# Substitutions in an antibody Fv against an OmpA-like domain

The target was an OmpA-like domain-containing protein from Fusobacteriales.

Target sequence: MLNSEAPKEMTIVLDERSLNFDFDKSNVKPEYYDLLNNIKEFVEQNNYEITIVGHTDSIGSNAYNFKLSRRRAESVKAKLLEFGLTEDRIVGIEAMGEEQPIATNETKEGRAQNRRVEFKLIQRENK

Starting antibody: VH: QITLKESGPTLVKPTQTLTLTCTVSGFSHNGYRDHWIRQPPGKALEWLGVIDSKGKKDYNAAFMSRLTITKDNSKNQVVLTMNNMDPVDTATYYCARGYIFIRYIQYWGQGTLVTVSS VL: DIQMTQSPSSLSASVGDRVTITCKASQDVRMRLAWYQQKPGKAPKLLIYDADYLQTGVPDRFSGSGYGTDFTFTISSLQPEDIATYFCQQYRKYPYTFGQGTKLEIK

Structure prediction before any mutation:
């Protein structure tokens, strides 16, 4: 039974402090496997479907960052599937590159906040 | 498998109001955007407008004065209403769906011919 | 509104040929560019989104490239079943806008 207290829609943000990638890398490091497993279980327990959205900071070309954001989101998707999240719960991938900053790109801290993966969650309603 | 099906085909006289219903089946997700798009014979596709699963709407300014898009979630239907039809509005009308966080259109209906003639 | 201009408007080629179609946007659309195939009497079929990403189930002889305003669609080796009209569509801003199409025929 769905938890009626869980929000119908939410966003989980994994910025550099939560989950980071080595420079120019897109593989998910093993130290983040528990975090992703917890997200997978939260999604299942609350009957969410997810869209995985990749973001970068402004360093590099727009075209390059678009592709980097996609590769990172794809790696996160692949890991969630490996952990047993059913494919039908992952509605898709969006790659934003540097198009949607949430902080200034003028500071190191702002750029770290922009380097992130977001999970957009919408609860399924079985009606 | 998702299926989108437009009502019709429809013959409408000039000045009358067109109403088209798109019925969606096989889609189990609560977040979506539904678009209406038309294609006049031999011409490019024209985007008319969109309504999302939260009821937010956007219309093409060129049609905005005569166009209403509504939805009925209980019937999985999206409705196009277009007033004051003219022979130049003769076209194949499509409904189409994308997931709410996905910017491109993922699924198209088969289309329905609307003919505007006296 | 963002205008999408395709070239050429029609094209005749032989089976096995490499086919190239271009699309130019009047404003920067980033990577938000899709390519569709439309056969007579049928709905458009999405082939490529985000300029170069192949939709699931689409043969890899289809490809796309570009960023910003200049985009290219390629069929690496034309097959008889590829007879159709092809068009681009931007989805960066509403209203979404479509190219006028390129009618592809087999010689």
């Amino acid at each position: 039974m769905l938890n009626s207290e869980a929000p119908k829609e939410m966003t989980i943000v994994l910025d550099e402090r939560s989950l980071n990638f080595d420079f120019d890398k897109s593989n998910v490091k093993p130290e983040y496997y528990d975090l992703l497993n917890n997200i997978k279980e939260f999604v299942e327990q609350n009957n969410y479907e997810i869209t995985i959205v990749g973001h970068t900071d402004s360093i590099g070309s727009n075209a390059y960052n678009f592709k980097l954001s996609r590769r990172r989101a794809e790696s996160v998707k692949a890991k969630l599937l490996e952990f047993g999240l059913t494919e039908d719960r992952i509605v898709g991938i969006e790659a934003m590159g540097e198009e949607q900053p949430i902080a200034t790109n003028e500071t190191k801290e702002g750029r770290a906040q922009n380097r992130r993966v977001e999970f957009k969650l919408i609860q399924r309603e079985n009606k | 498998q998702i299926t989108l099906k437009e009502s019709g085909p429809t013959l409408v006289k000039p000045t009358q109001t067109l109403t088209l219903t798109c019925t969606v089946s096989g889609f189990s997700h609560n977040g979506y955007r539904d678009h209406w798009i038309r294609q006049p014979p031999g011409k490019a596709l024209e985007w008319l407008g969109v309504i999302d699963s939260k009821g937010k709407k956007d219309y093409n300014a060129a049609f905005m004065s005569r166009l209403t898009i509504t939805k009925d979630n209980s019937k999985n239907q999206v409705v196009l209403t277009m007033n004051n039809m003219d022979p130049v509005d003769t076209a194949t009308y499509y409904c189409a769906r994308g997931y709410i966080f996905i910017r491109y259109i993922q699924y198209w209906g088969q289309g329905t011919l609307v003919t505007v003639s006296s | 509104d963002i205008q999408m201009t395709q070239s050429p408007s029609s094209l005749s080629a032989s089976v096995g040929d490499r086919v190239t179609i271009t699309c130019k946007a009047s404003q920067d659309v980033r990577m938000r560019l899709a390519w569709y195939q439309q056969k007579p009497g049928k709905a458009p079929k999405l082939l490529i989104y985000d300029a170069d990403y192949l939709q699931t189930g689409v043969p890899d002889r289809f490809s796309g490239s570009g960023y910003g305003t200049d985009f290219t669609f390629t069929i690496s080796s034309l097959q008889p079943e590829d007879i159709a009209t092809y068009f681009c569509q931007q989805y960066r801003k509403y209203p979404y806008t479509f190219g006028q199409g390129t009618k592809l025929e087999i010689k």

All structures and binding effects here were computed rather than measured, and they may be mistaken.

## L:aspartate 50 to valine and L:tyrosine 53 to aspartate

Versus the baseline, our starting antibody, this mutant was predicted to bind worse. We number each chain sequentially, with H: for heavy, L: for light and no prefix for the target.

In CDR-L2, L:Val50 still lay against Phe66 but gave up the salt bridge to Arg70. L:Asp53 took over that bridge, yet put a negative charge near Glu74, where the tyrosine had made a hydrogen bond. Moving the acid may have invited repulsion.

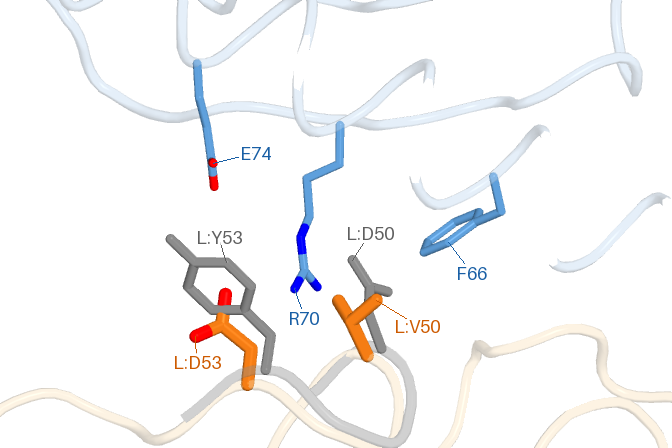
L:aspartate 50 to valine and L:tyrosine 53 to aspartate near Phe66, Arg70 and Glu74, with old side chains gray, new ones orange and target residues blue. Each close-up shows one of several predicted models, with close polar atoms joined by dashes; the text goes by what most predictions agree on, which may be fewer bonds.

## H:lysine 54 to phenylalanine and H:tyrosine 99 to glycine

Note that this pair left predicted affinity about as it was, so we kept the baseline. H:Phe54 traded a salt bridge with Glu9 for packing against Glu9 and Ile122. H:Gly99 let go of Val91, which H:Ile102 picked up. Gains and losses may have cancelled.

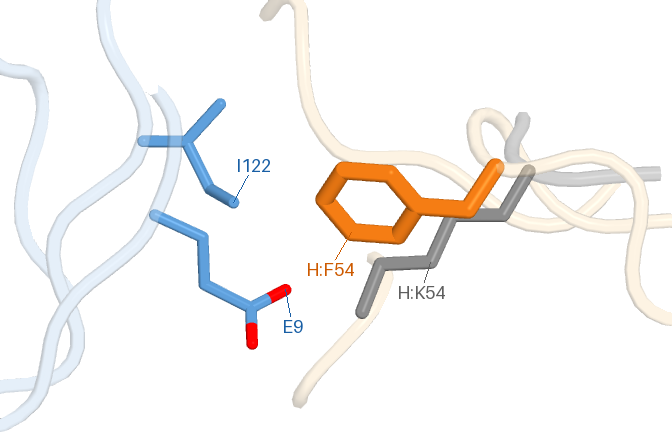
H:lysine 54 to phenylalanine, beside Glu9 and Ile122.

## H:asparagine 30 to threonine

As a result of this substitution, predicted affinity was gained, and the mutant became the baseline. In CDR-H1, the asparagine had hydrogen-bonded to the Gln123 backbone. H:Thr30 instead bonded to the Glu125 backbone, nestled against Ile122 and Glu125, and reached Glu49 through its own backbone. Next door, H:His29 moved its hydrogen bond from Glu49 to the Asp88 backbone. The compact, branched threonine probably seated the loop more snugly.

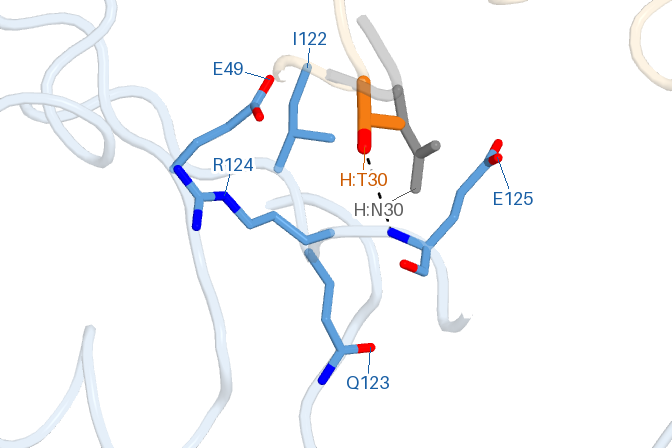
H:asparagine 30 to threonine, with Glu49, Ile122, Gln123 and Glu125.

## H:threonine 30 to valine, L:tyrosine 49 to phenylalanine and L:tyrosine 53 to arginine

Against the new baseline, this mutant was predicted to bind far worse. H:Val30 lost hold of Glu125, and framework L:Phe49 lost a faint contact with Arg70. L:Arg53 formed a salt bridge with Glu74 but brought its positive charge up to Arg70. The whole binding pose shifted too, so we cannot blame any one substitution.

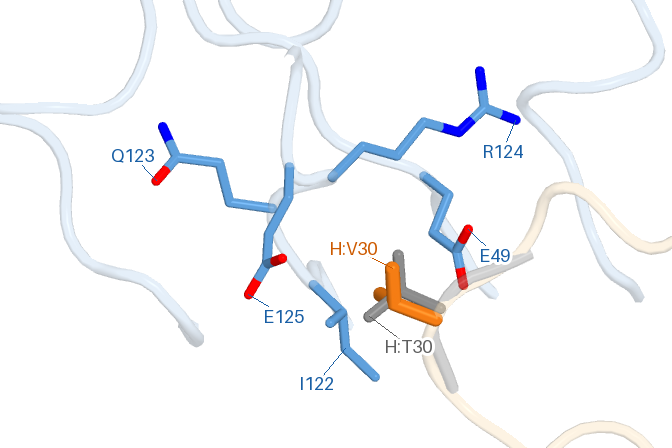
H:threonine 30 to valine, with Glu49, Ile122 and Glu125.

## H:phenylalanine 101 to tyrosine and H:isoleucine 102 to leucine

Notice that these CDR-H3 substitutions left modelled affinity essentially unchanged, and they were set aside. H:Tyr101 covered Thr51, Lys120 and Ile122 just as phenylalanine had. H:Leu102 left Thr51 and Gly92 for Glu94, apparently a tolerable exchange for a side chain of equal size.

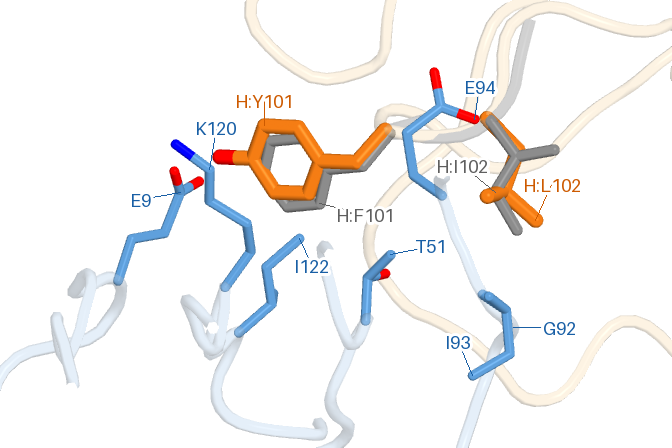
H:phenylalanine 101 to tyrosine and H:isoleucine 102 to leucine, with Thr51, Gly92, Glu94, Lys120 and Ile122.

## H:serine 28 to tyrosine, H:threonine 30 to lysine and L:methionine 31 to isoleucine

With these substitutions, computed affinity was neither gained nor lost, and the baseline stood. H:Tyr28, like the serine, only grazed the target. H:Lys30 lost the hydrogen bond to Glu125 but preserved the packing and the backbone bond to Glu49, suggesting that threonine's hydroxyl was dispensable. L:Ile31 took methionine's place against Phe66.

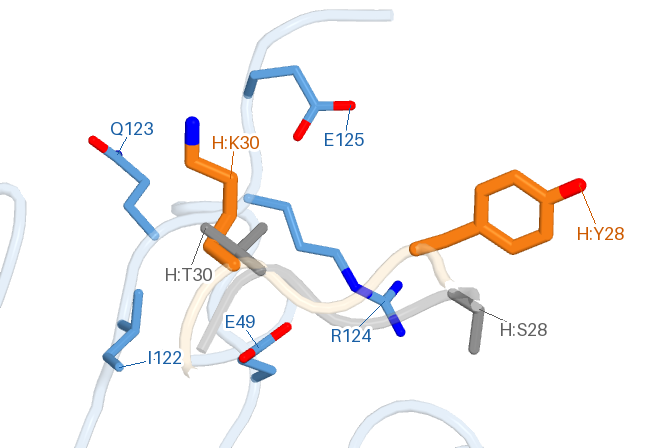
H:threonine 30 to lysine and H:serine 28 to tyrosine, near Glu49, Ile122, Arg124 and Glu125.

## H:glycine 31 to serine and H:isoleucine 102 to valine

Versus the baseline, this mutant was expected to bind far worse. The backbone bond from H:Gly31 to Glu49 disappeared, and neighboring H:Thr30 lost both Glu49 and Ile122. Glycine may have allowed a loop shape that serine resisted. But H:Val102 also moved from Thr51 and Gly92 to Glu94, so the cause remained open.

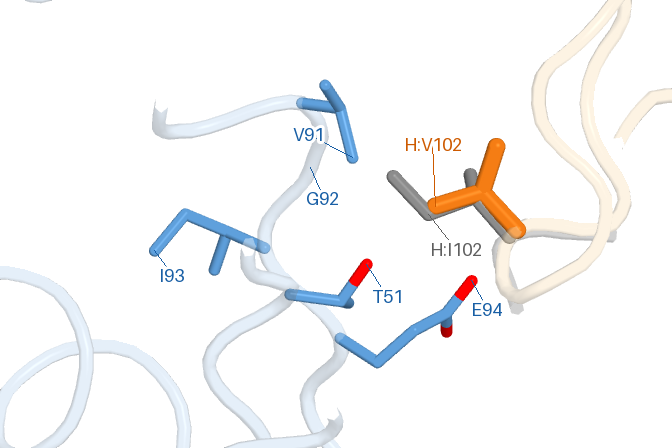
H:isoleucine 102 to valine, with Thr51, Gly92 and Glu94.

## H:isoleucine 102 to valine and H:arginine 103 to lysine

Note that this pair weakened predicted affinity. H:Val102 no longer rested on Thr51 and Gly92, and merely brushed Ile93 and Glu94. H:Lys103 skimmed Glu94 much as the arginine had. The visible loss was thus at the shorter valine, although the lysine may have contributed.

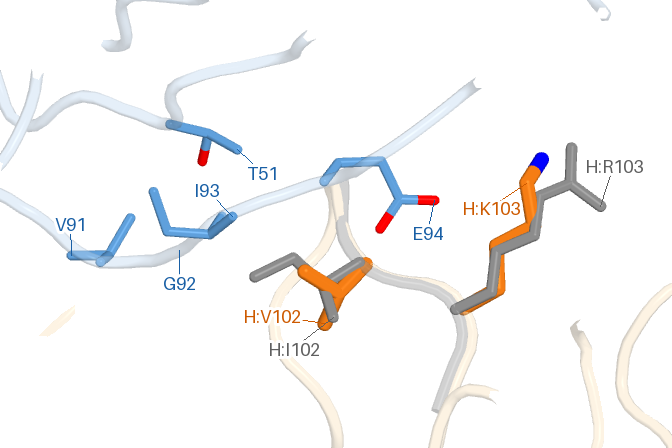
H:isoleucine 102 to valine and H:arginine 103 to lysine, near Thr51, Gly92, Ile93 and Glu94.

## H:lysine 54 to arginine, H:phenylalanine 101 to tyrosine and L:tyrosine 53 to valine

As a result of these substitutions, modelled affinity rose, and all three entered the baseline. Yet each residue kept its predecessor's partners. H:Arg54 formed the salt bridge with Glu9, H:Tyr101 lay across Thr51, Lys120 and Ile122, and L:Val53 leaned on Arg70. The contacts did not explain the gain.

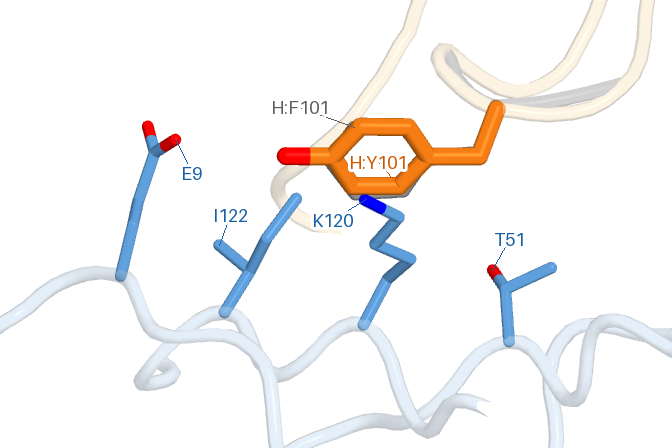
H:phenylalanine 101 to tyrosine, with Glu9, Thr51, Lys120 and Ile122.

## H:arginine 54 to tyrosine, H:tyrosine 99 to lysine and L:arginine 32 to lysine

Compared with that baseline, this mutant was predicted to bind worse. H:Tyr54 replaced the Glu9 salt bridge with a hydrogen bond and packing. H:Lys99 stayed on Val91 and added a bond to its backbone. L:Lys32 held Glu94 and Ala95 but lost Phe66, perhaps for lack of arginine's flat guanidinium group. Removing either arginine could have been costly.

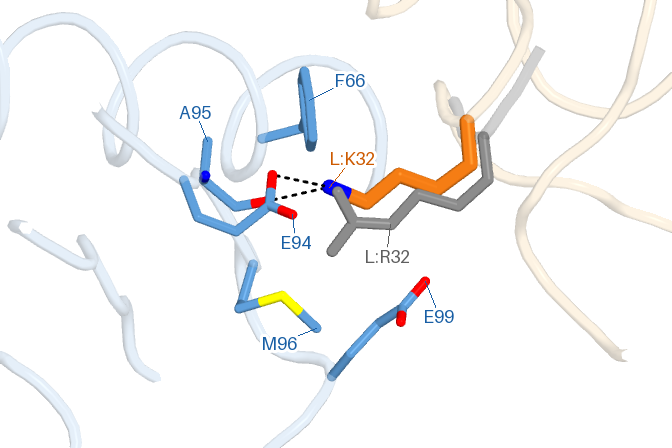
L:arginine 32 to lysine, with Phe66, Glu94, Ala95 and Glu99.

## H:histidine 29 to phenylalanine and H:isoleucine 100 to leucine

Notice that this pair improved computed affinity, and both substitutions were carried forward. H:Phe29 gave up histidine's hydrogen bond to Asp88, but its packing spread from Glu49 and Val91 to include Asp88 and Ile90. H:Leu100, like isoleucine, scarcely reached Ile122. The larger, nonpolar ring was the likelier contributor, though it was never tested alone.

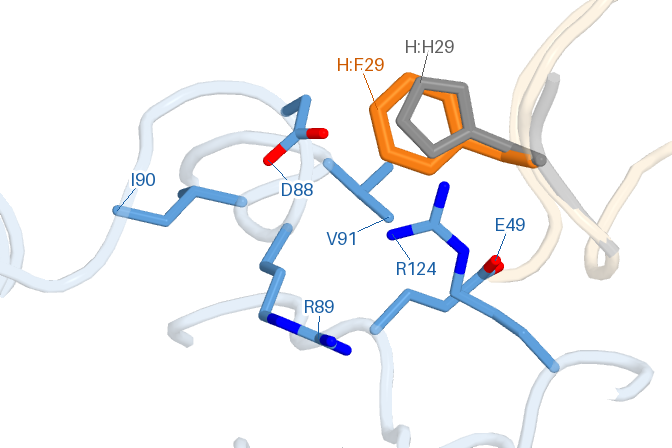
H:histidine 29 to phenylalanine, among Glu49, Asp88, Ile90 and Val91.

## H:phenylalanine 29 to histidine, H:threonine 30 to asparagine and H:isoleucine 102 to valine

Through these substitutions, predicted affinity was lost relative to the updated baseline. H:His29 withdrew from Asp88 and Ile90, and H:Asn30 exchanged packing on Ile122 for a bond to the Gln123 backbone. H:Val102 made only glancing contact with Thr51, Gly92 and Glu94. Thinner packing across these sites was a plausible cause.

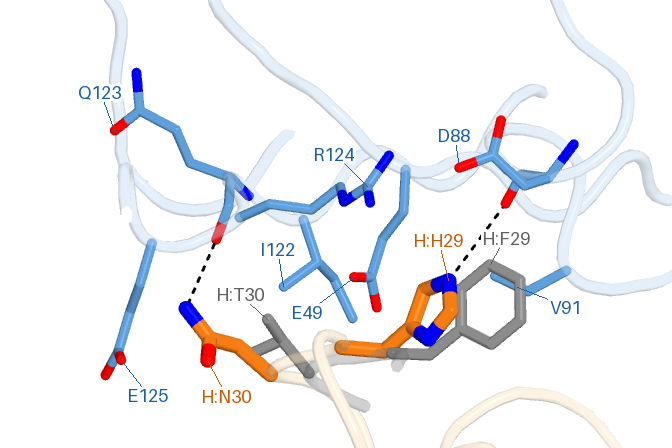
H:phenylalanine 29 to histidine and H:threonine 30 to asparagine, with Glu49, Asp88, Ile122 and Gln123.

## H:phenylalanine 29 to histidine, H:threonine 30 to asparagine and H:isoleucine 102 to glycine

Versus the baseline, this mutant was expected to bind worse. H:His29 and H:Asn30 hydrogen-bonded to Glu49 and the Gln123 backbone, respectively, but again packed less. H:Gly102 had no side chain to offer Thr51 and Gly92, and the salt bridges from H:Arg103 to Glu99 and L:Arg32 to Glu94 broke. The new hydrogen bonds apparently could not compensate.

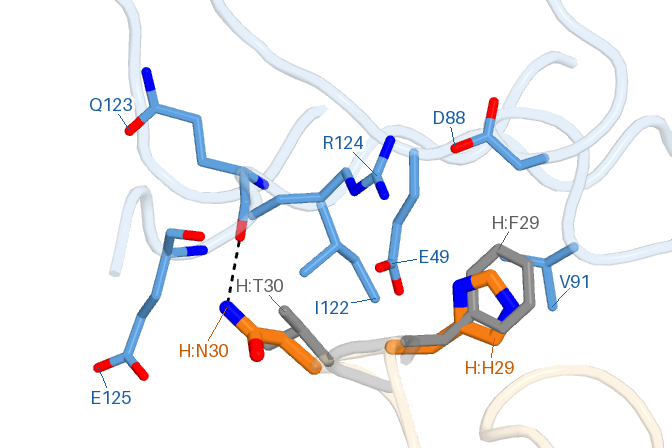
H:phenylalanine 29 to histidine and H:threonine 30 to asparagine, near Glu49, Val91, Ile122 and Gln123.

## L:methionine 31 to isoleucine

Note that this substitution alone left predicted affinity about level, and it was not kept. Either hydrophobic side chain sat against Phe66. L:Arg30 and L:Tyr67 gained contact with that ring while L:Asp50 lost it, and H:Arg103 and L:Arg32 released Glu99. These rearrangements may have balanced out.

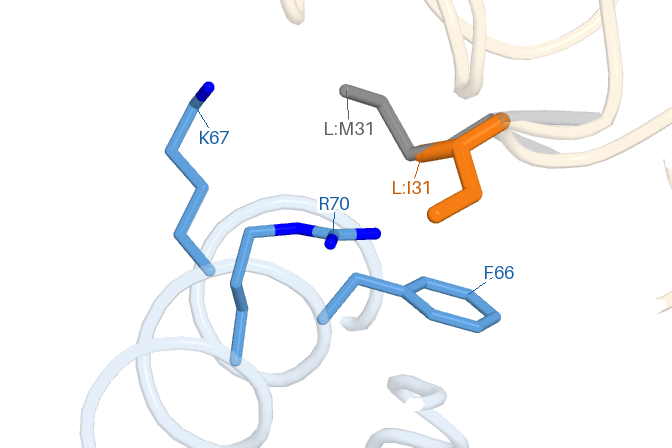
L:methionine 31 to isoleucine, beside Phe66, Lys67 and Arg70.

## H:glycine 31 to tyrosine and L:aspartate 50 to leucine

As a result of this pair, a great deal of predicted affinity was lost. H:Gly31 had bonded to Glu49 through its backbone, while L:Asp50 had touched Phe66 and paired with Arg70. The mutant could not be placed reliably on the target, so its contacts were unknown. Crowding in CDR-H1, the missing charge, or both may have been responsible.

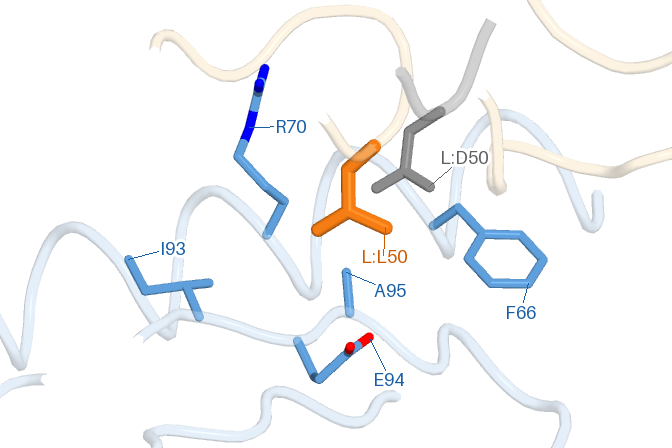
L:aspartate 50 to leucine, with Phe66, Arg70 and Glu94.

## The final design and what this target wants

The best design combined H:histidine 29 to phenylalanine, H:asparagine 30 to threonine, H:lysine 54 to arginine, H:isoleucine 100 to leucine, H:phenylalanine 101 to tyrosine and L:tyrosine 53 to valine. It was predicted to bind far better than the start, with a confidently modelled interface.

Final antibody: VH: QITLKESGPTLVKPTQTLTLTCTVSGFSFTGYRDHWIRQPPGKALEWLGVIDSRGKKDYNAAFMSRLTITKDNSKNQVVLTMNNMDPVDTATYYCARGYLYIRYIQYWGQGTLVTVSS VL: DIQMTQSPSSLSASVGDRVTITCKASQDVRMRLAWYQQKPGKAPKLLIYDADVLQTGVPDRFSGSGYGTDFTFTISSLQPEDIATYFCQQYRKYPYTFGQGTKLEIK

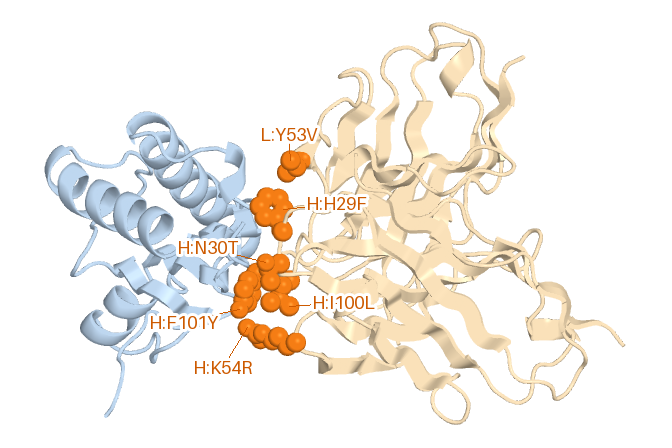
The final complex, with the target pale blue, the antibody pale orange and the substituted side chains as orange spheres.

So what did the predictions favor? Along the target's strands and adjoining loops, they favored close packing: H:Phe29 against Ile90 and Val91, H:Thr30 against Ile122, an aromatic ring like H:Tyr101 over Thr51 and Lys120, and a full-sized aliphatic residue like H:Ile102. They also favored keeping H:Gly31, whose backbone held Glu49.

Elsewhere, the preferred design matched charges. H:Arg54 met Glu9, L:Arg32 met Glu94 and Glu99, and H:Arg103 and L:Arg30 also met Glu99. On the target's helix, L:Asp50 and L:Asp52 paired with Arg70 and Lys67, while either L:Met31 or L:Ile31 suited Phe66.

The predictions argued against enlarging H:Gly31, shrinking H:Ile102, making L:Asp50 hydrophobic or putting either charge in place of L:Val53. Each of those warnings came from mutants with several substitutions, so each remains an inference.